The starting design is an antibody Fv set against an Ig-like C2-type domain of mouse fast-type myosin-binding protein C, with its long CDR-H3 loop lying along a target strand. All structures and binding effects described here are computed, not measured.

Target: PKIHLDCSGKTSDNSIVVVAGNKLRLDVAITGEPPPTATWLRGDEVFTATEGRTHIEQRPDCSSFVIESAERSDEGRYTIKVTNPVGEDVASIFLRVVDV

Starting design: VH: EVQLVESGGGLVQPGGSLRLSCAASGFTFSNYYMNWVRQAPGKGLEWVGEIGSKSQGGTTHYAESVKGRFTISRDDSKNSLYLQMNSLKTEDTAVYYCARNDYAFIGGARIRDYNAPWGQGTTVTVSS VL: DIVMTQTPLSLSVTPGQPASISCKSSQSLLDSFGSTYLNWVLQKPGQSPQRLIYEASDRISGVPDRFSGSGSGTDFTLKISRVEAEDVGVYYCMQDYNGFTFGQGTKLEIK

Modelled complex:
Amino acid sequence: PKIHLDCSGKTSDNSIVVVAGNKLRLDVAITGEPPPTATWLRGDEVFTATEGRTHIEQRPDCSSFVIESAERSDEGRYTIKVTNPVGEDVASIFLRVVDV
Amino acid sequence: EVQLVESGGGLVQPGGSLRLSCAASGFTFSNYYMNWVRQAPGKGLEWVGEIGSKSQGGTTHYAESVKGRFTISRDDSKNSLYLQMNSLKTEDTAVYYCARNDYAFIGGARIRDYNAPWGQGTTVTVSS
Amino acid sequence: DIVMTQTPLSLSVTPGQPASISCKSSQSLLDSFGSTYLNWVLQKPGQSPQRLIYEASDRISGVPDRFSGSGSGTDFTLKISRVEAEDVGVYYCMQDYNGFTFGQGTKLEIK
């Protein structure tokens, strides 16, 4: 499987700044045969969505991580891991949350 | 803090040239599409053009009213966006704003952060 | 280019009464990820433009809940449930799907 996210950049170059209270979408295109399974992690733990505020949208060719209203506690590293029987791919982004 | 600051506005005669600059800070400039928007005195907002991120080919697109006369460029090493304006007309008199899209591309992924800053604007006056 | 058509171009509203502004795009503003690229922008007198609504219906943090956006595809509406004096200015719908293009603007005034 292959994530179409540039992981060759420095970690600091993969930071995203979001304003508290605003929405955030991370839309990741995925390829692979068989179609891979995507898992989102917060830090080292599998991410558990909170109904009404955060969710994951899964399709065979993409995975989207959605925060409807960002909170200061959302700041940190987010990782997507895609896996199929042939292998795996991993990519990470650091989310920074700021006030207006 | 995400900021965009325009500079380079001034008074110029019809047919003249002027180069505007926009200094960006507080985000990874190279990942974002950038835009120029203008507002003539007493008029509405008018898009001037865009330049894509380097990873998306750095392509430019322009409003019909400025095609062939204006050129948008960027220097990612200086976090700077530019607008070269040639063959200026009195109709080009406006406040010019630098504006960022609320989305970025990192590799093939699209990130929407819903933070689309605008600069404070720089005034261009084209008059005899 | 995507053309944005906005009506009305002017509104004069008694304080406390509702206001409604319509916006139509020449093509769908929905992308393949399910995002809608319709925004509402307010320019108050003497100020730079400020975004109020993104994704057709989502308020920017700090925008009062008396502002609401709705619509999909090509037809969009901004409503203000109870207009206040601080709401005066020019409202623009704007698409950011392909370039930035703006409606003509709706000037909101208090009677």

Numbering is sequential along each chain, and binder residues are marked VH or VL. The backbones of VH R110 and VH R112 hydrogen-bond to those of target D27 and R25, and VH R110 also forms a salt bridge with D27. VH I111 rests on the target's hydrophobic I16, L26 and I93, while VH Y114 covers target K23, L24 and R25. Alongside, VL F33 and VL S35 hydrogen-bond to target R25, and VL Y54, E55 and D58 gather around target K23.

## Round 1: VL 54

VL Y54→F leaves predicted binding unchanged, so it is not kept. Removing the hydroxyl costs a hydrogen bond to the backbone of target K23, while the ring still leans on that residue. The bond appears to contribute little.

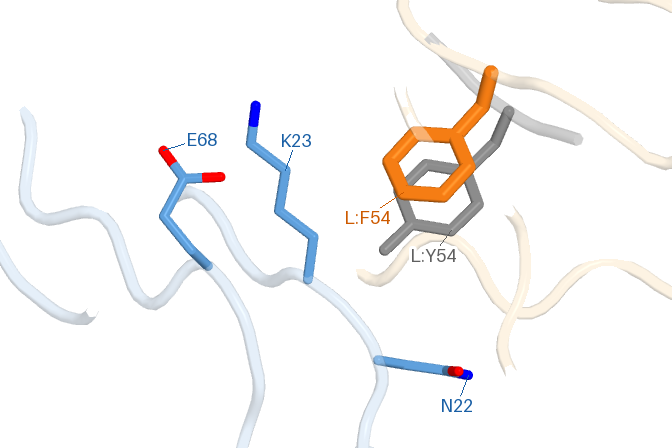
VL Y54→F near target N22, K23 and E68, with the old side chain gray, the new one orange and target residues blue. These views use one predicted model apiece and draw its polar contacts as dashes; the text goes by what most predictions agree on, which may be fewer bonds.

## Round 2: VH 109 and 113

VH A109→D + VH D113→Y is expected to hurt and is dropped. The alanine sits against target L5 and V28, whereas VH D113 only grazes the target. The variant cannot be placed reliably. A charge among hydrophobic side chains is a plausible cause, though the bulky tyrosine may contribute.

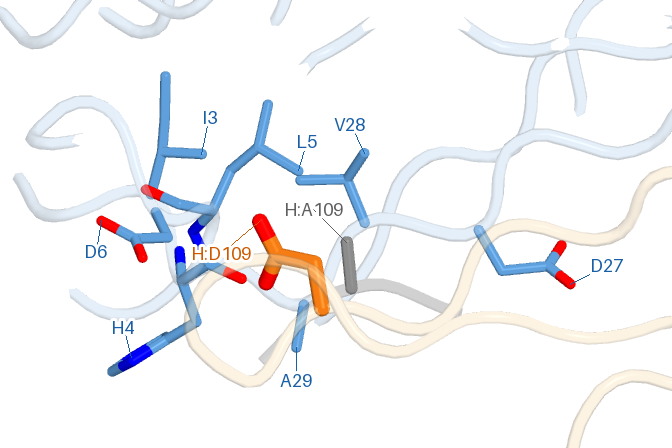
VH A109→D laid onto the earlier design's pose, near target H4, L5 and V28.

## Round 3: VH 28 and 113

With VH T28→N + VH D113→N, predicted binding stays about level, and the starting design stands. Both positions go from glancing contact to hydrogen bonds with the target backbone, at D13 and V17 respectively. Meanwhile VH Y114 loses its packing against target L24 and R25, which may offset the gain.

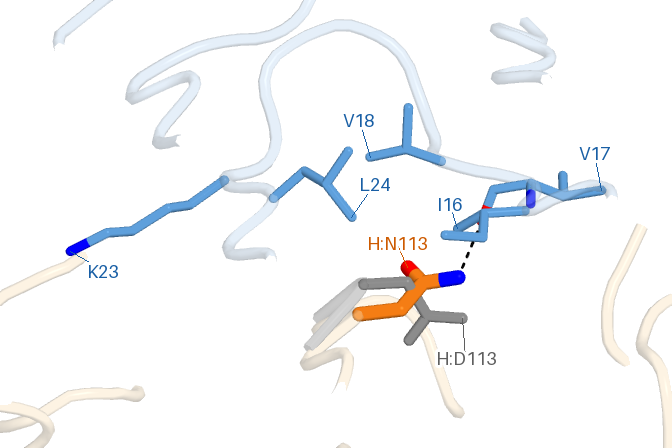
VH D113→N near target I16, V17 and V18.

## Round 4: VL 35

The VL S35→F variant is predicted to bind more weakly and is set aside. Serine hydrogen-bonds to target R25, and with phenylalanine the model finds no dependable arrangement. The ring cannot make that bond and may be too large or rigid for the space.

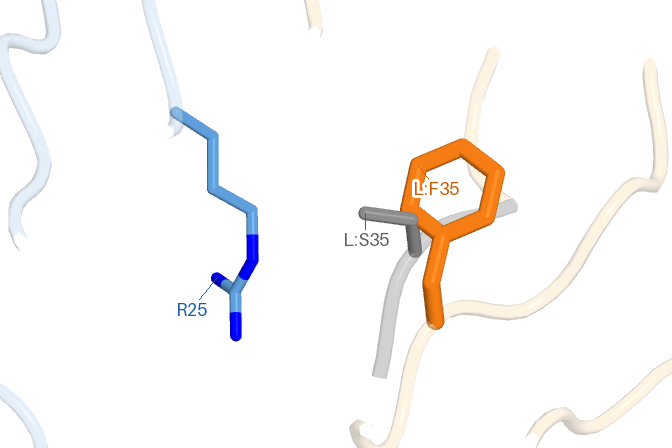
VL S35→F beside target R25.

## Round 5: VH 111 and VL 54

VH I111→V + VL Y54→D improves predicted binding and becomes the working design. The shorter valine keeps target I16 and L26 but no longer reaches I93, and the aspartate gives up the tyrosine's hold on target K23. These losses do not explain the gain. Extra negative charge in the lysine's neighborhood might help, but neither substitution is tested alone.

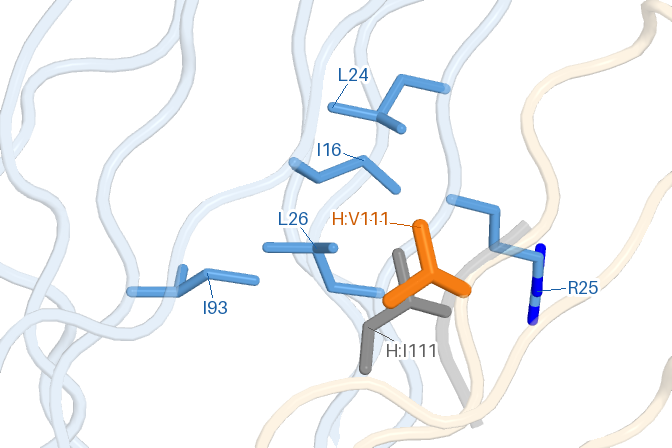
VH I111→V near target I16, L26 and I93.

## Round 6: VH 111 and 114

Predicted binding is sharply reduced by VH V111→E + VH Y114→Q, and both are discarded. In the working design, the valine touches target I16 and L26, and the tyrosine lies on K23 and L24. No convincing complex emerges for the variant. Burying a carboxylate and removing an aromatic surface could each be costly.

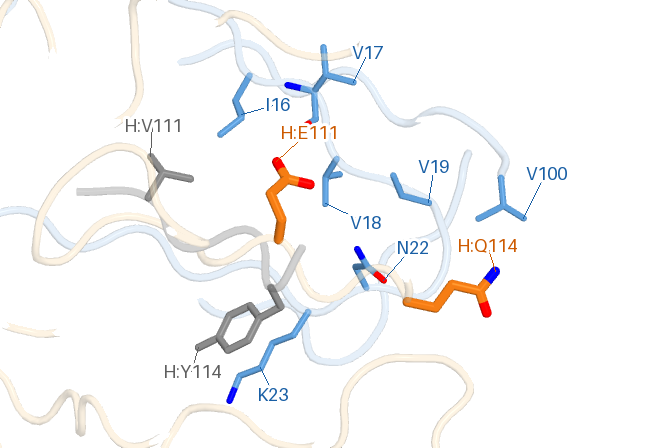
VH V111→E + VH Y114→Q laid onto the earlier design's pose, near target I16, N22 and K23.

## Round 7: VL 58

VL D58→E makes no real difference to predicted binding and is not adopted. Either acid forms a salt bridge with target K23 while sitting near the like-charged E68, so the extra length seems to offer nothing. Elsewhere, a hydrogen bond from the VL F33 backbone to target R59 disappears.

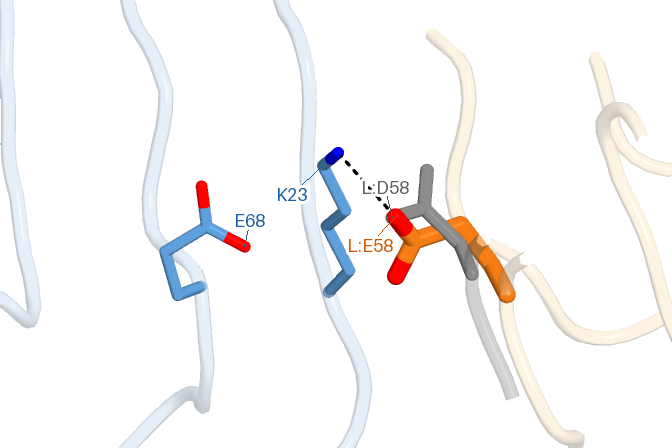
VL D58→E with target K23 and E68.

## Round 8: VH 107 and VL 33

VH G107→F + VL F33→D makes the design less likely to bind, by the model, and is rejected. The new VH ring contacts target L5, D6, C7 and N14, and that position's backbone bond shifts from D6 to L5. However, VL 33 loses its packing against target D27, A29 and C62 and its backbone's bonds to R25 and R59. The VL loss may outweigh the VH gain.

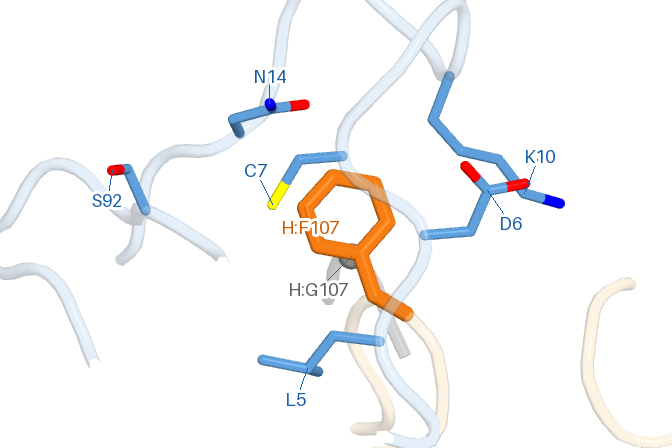
VH G107→F near target L5, D6, C7 and N14.

## Round 9: VH 108 and 115

Predicted binding holds steady with VH G108→H + VH N115→Q, so the working design stays. Histidine settles against target I3 and D6, and glutamine against V19, where the old residues hardly make contact. Added packing at these spots apparently counts for little.

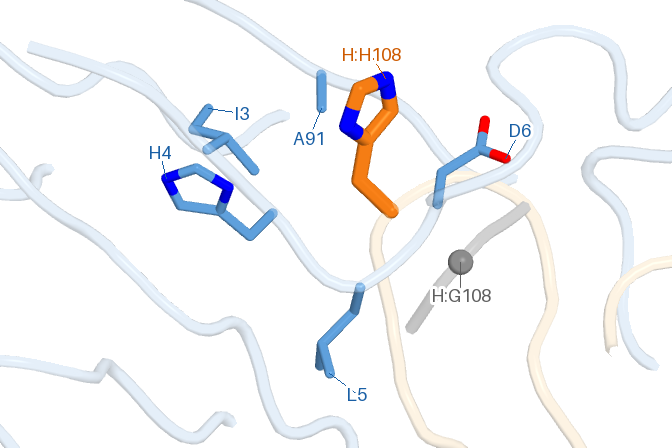
VH G108→H near target I3 and D6.

## Round 10: VH 110 and 111

VH R110→Y + VH V111→F reduces predicted binding and is not kept. Tyrosine preserves the backbone bond and packing with target D27 but cannot form the salt bridge. Phenylalanine adds target L24 to the valine's contacts, while VL F33 loses its bond to target R59. The missing charge pair is a likely cost, though crowding by the phenylalanine is also possible.

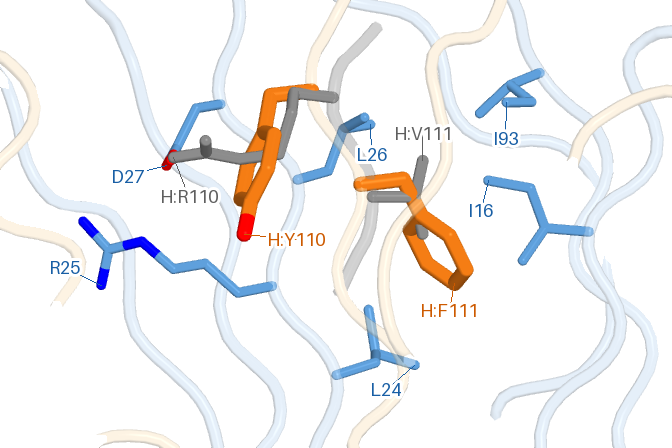
VH R110→Y + VH V111→F near target I16, L24, L26 and D27.

## Round 11: VH 28 and VL 35

The design carrying VH T28→N + VL S35→L is predicted to bind more tightly, and both substitutions go forward. Asparagine touches and hydrogen-bonds to target D13, where threonine has no stable contact. Leucine trades serine's hydrogen bond for packing against target R25. Elsewhere, the VL S61 backbone gains a bond to target N22, and VL F33 slips off target A29.

Leucine may fit the arginine's hydrocarbon stem better than round 4's phenylalanine does. The same asparagine appears in round 3 without a net gain, but with a different partner and background, so the credit cannot be divided.

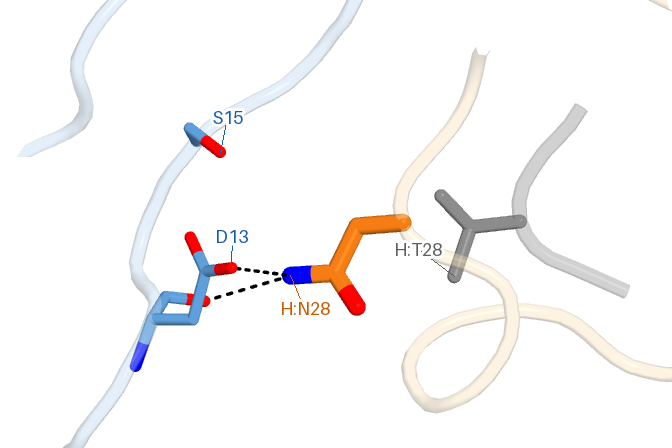
VH T28→N near target D13 and S15.

## Round 12: VH 111 and VL 60

VH V111→Y + VL I60→T is expected to hurt badly and is dropped. The valine nestles against target I16 and L26, while the isoleucine only brushes N22. The variant has no trustworthy placement. A large, polar-tipped ring may fit poorly at VH 111, although the VL substitution could also matter.

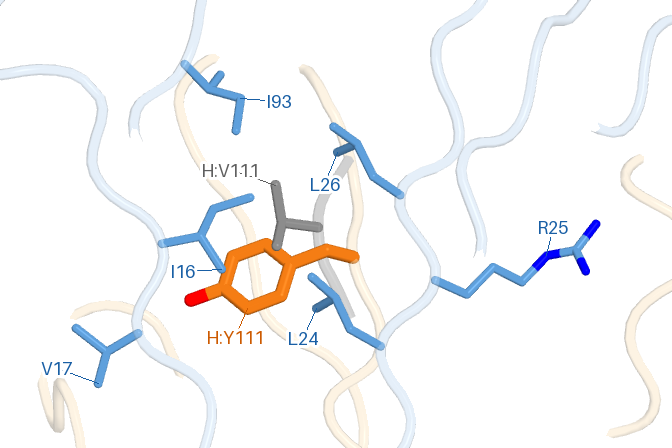
VH V111→Y near target I16, L24, L26 and I93.

## Round 13: VH 32 and VL 60

By the model, VH Y32→F + VL I60→Q is far less likely to bind, and neither substitution stays. Beforehand, the tyrosine rests on target I16 and the isoleucine skims N22; afterward, the complex is too uncertain to read. These contacts do not explain so large a drop. Both this round and round 12 make VL 60 polar, so its isoleucine might support the binder's own structure.

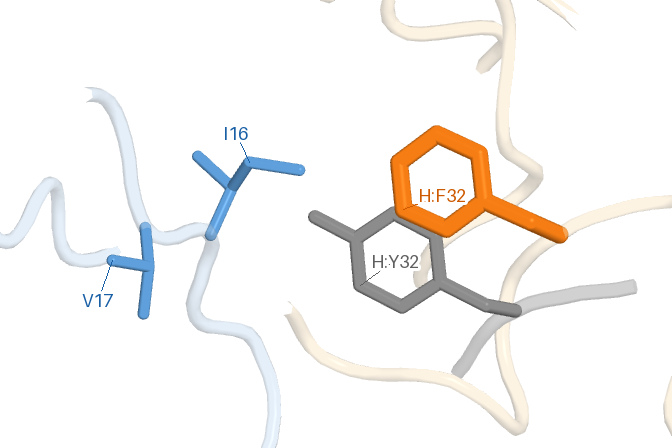
VH Y32→F beside target I16 and V17.

## Round 14: VH 108

VH G108→S leaves predicted binding essentially unchanged and is passed over. Where glycine makes only faint contact, serine bonds to the backbone of target H4 through both its backbone and its hydroxyl. VH A109 also bonds to H4, and both it and VH I106 gain packing against target L5. As in round 9, more contact with this target loop brings no evident benefit.

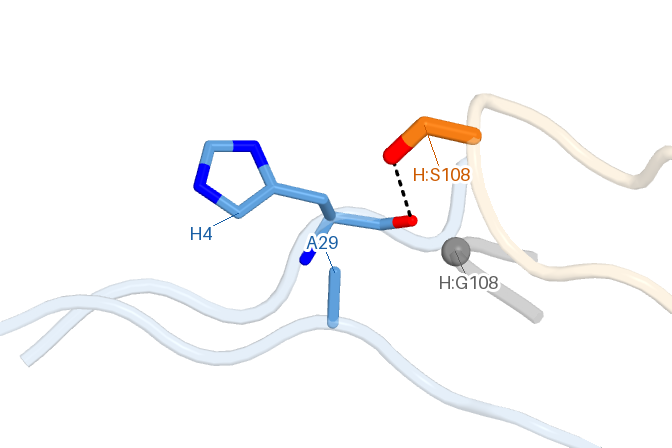
VH G108→S near target H4 and A29, with the old binder laid onto the new pose.

## Round 15: VH 28 and 31

Predicted binding falls with VH N28→R + VH N31→D, so both asparagines remain. Arginine forms a salt bridge with target D13 and bonds to its backbone, but loses the asparagine's packing. VH 31 stays at the fringe, near target S15. Its new negative charge may be unwelcome near D13, or the flexible arginine may be costly to pin down.

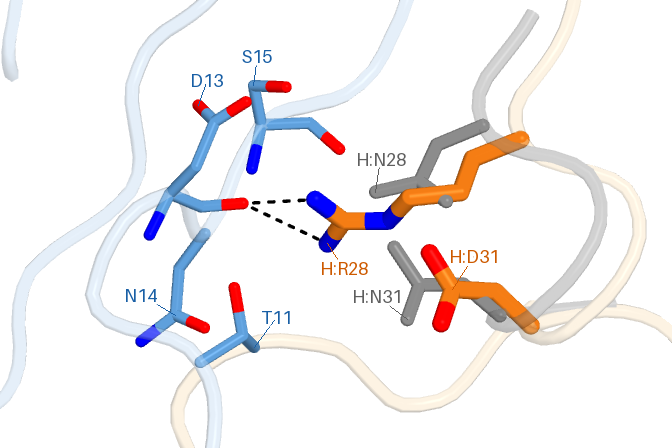
VH N28→R + VH N31→D near target D13 and S15.

## Round 16: VH 109

VH A109→I greatly improves predicted binding and joins the working design. Alanine scarcely reaches target L5, D27 and V28, whereas isoleucine fits against L26, V28, A91, S92 and I93. The larger side chain probably fills a hydrophobic groove between two target strands, which also fits the poor showing of the aspartate variant in round 2.

Other contacts adjust too. VH N28 shifts its packing from target D13 to I16 and bonds to the V17 backbone, while VH Y114 regains target R25 and loses a bond to N22.

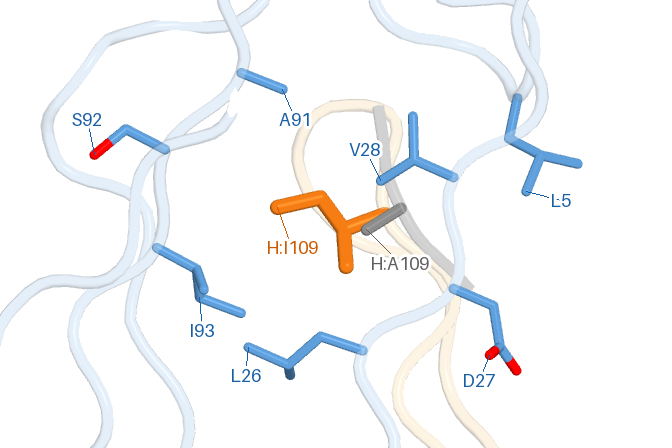
VH A109→I among target L26, V28, A91, S92 and I93.

## What the predictions favor

The best design overall carries VH T28→N + VH A109→I + VH I111→V + VL S35→L + VL Y54→D, and is predicted to bind far more tightly than the start, with a confidently modelled interface.

Final design: VH: EVQLVESGGGLVQPGGSLRLSCAASGFNFSNYYMNWVRQAPGKGLEWVGEIGSKSQGGTTHYAESVKGRFTISRDDSKNSLYLQMNSLKTEDTAVYYCARNDYAFIGGIRVRDYNAPWGQGTTVTVSS VL: DIVMTQTPLSLSVTPGQPASISCKSSQSLLDSFGLTYLNWVLQKPGQSPQRLIDEASDRISGVPDRFSGSGSGTDFTLKISRVEAEDVGVYYCMQDYNGFTFGQGTKLEIK

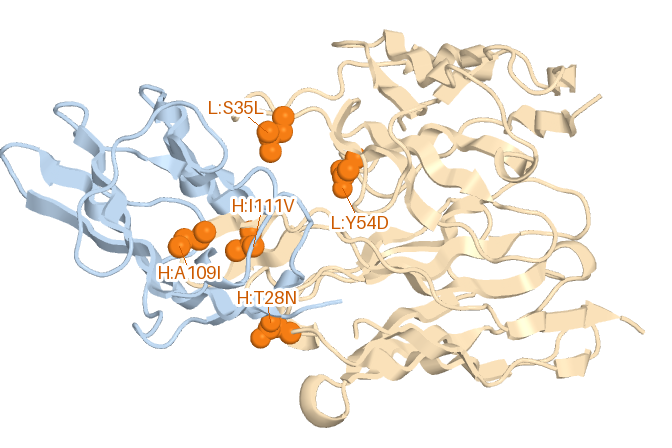
The whole final complex, with the target pale blue, the binder pale orange and side chains that differ from the start as orange spheres.

The predictions favor a CDR-H3 that pairs backbone to backbone with target R25 and D27 and puts aliphatic side chains on the adjacent hydrophobic surface. Isoleucine at VH 109 is the clearest lesson, since its effect is seen alone. A compact valine at VH 111 covers target I16 and L26.

Around this core, the favored design pairs VH R110 with target D27 and an acid at VL 58 with target K23. It keeps aromatic packing at VH Y32, VH Y114 and VL F33. Asparagine at VH 28 and leucine at VL 35 are supported as a pair, as are valine at VH 111 and aspartate at VL 54.

The model disfavors phenylalanine at VL 35. Paired substitutions also argue, less directly, against acids at VH 109, VH 111 or VL 33, aromatic rings at VH 111, polar residues at VL 60, and loss of the VH R110 charge. Extra contacts with the target loop from I3 to D6 bring no predicted gain in these rounds, while filling the space between the strands does.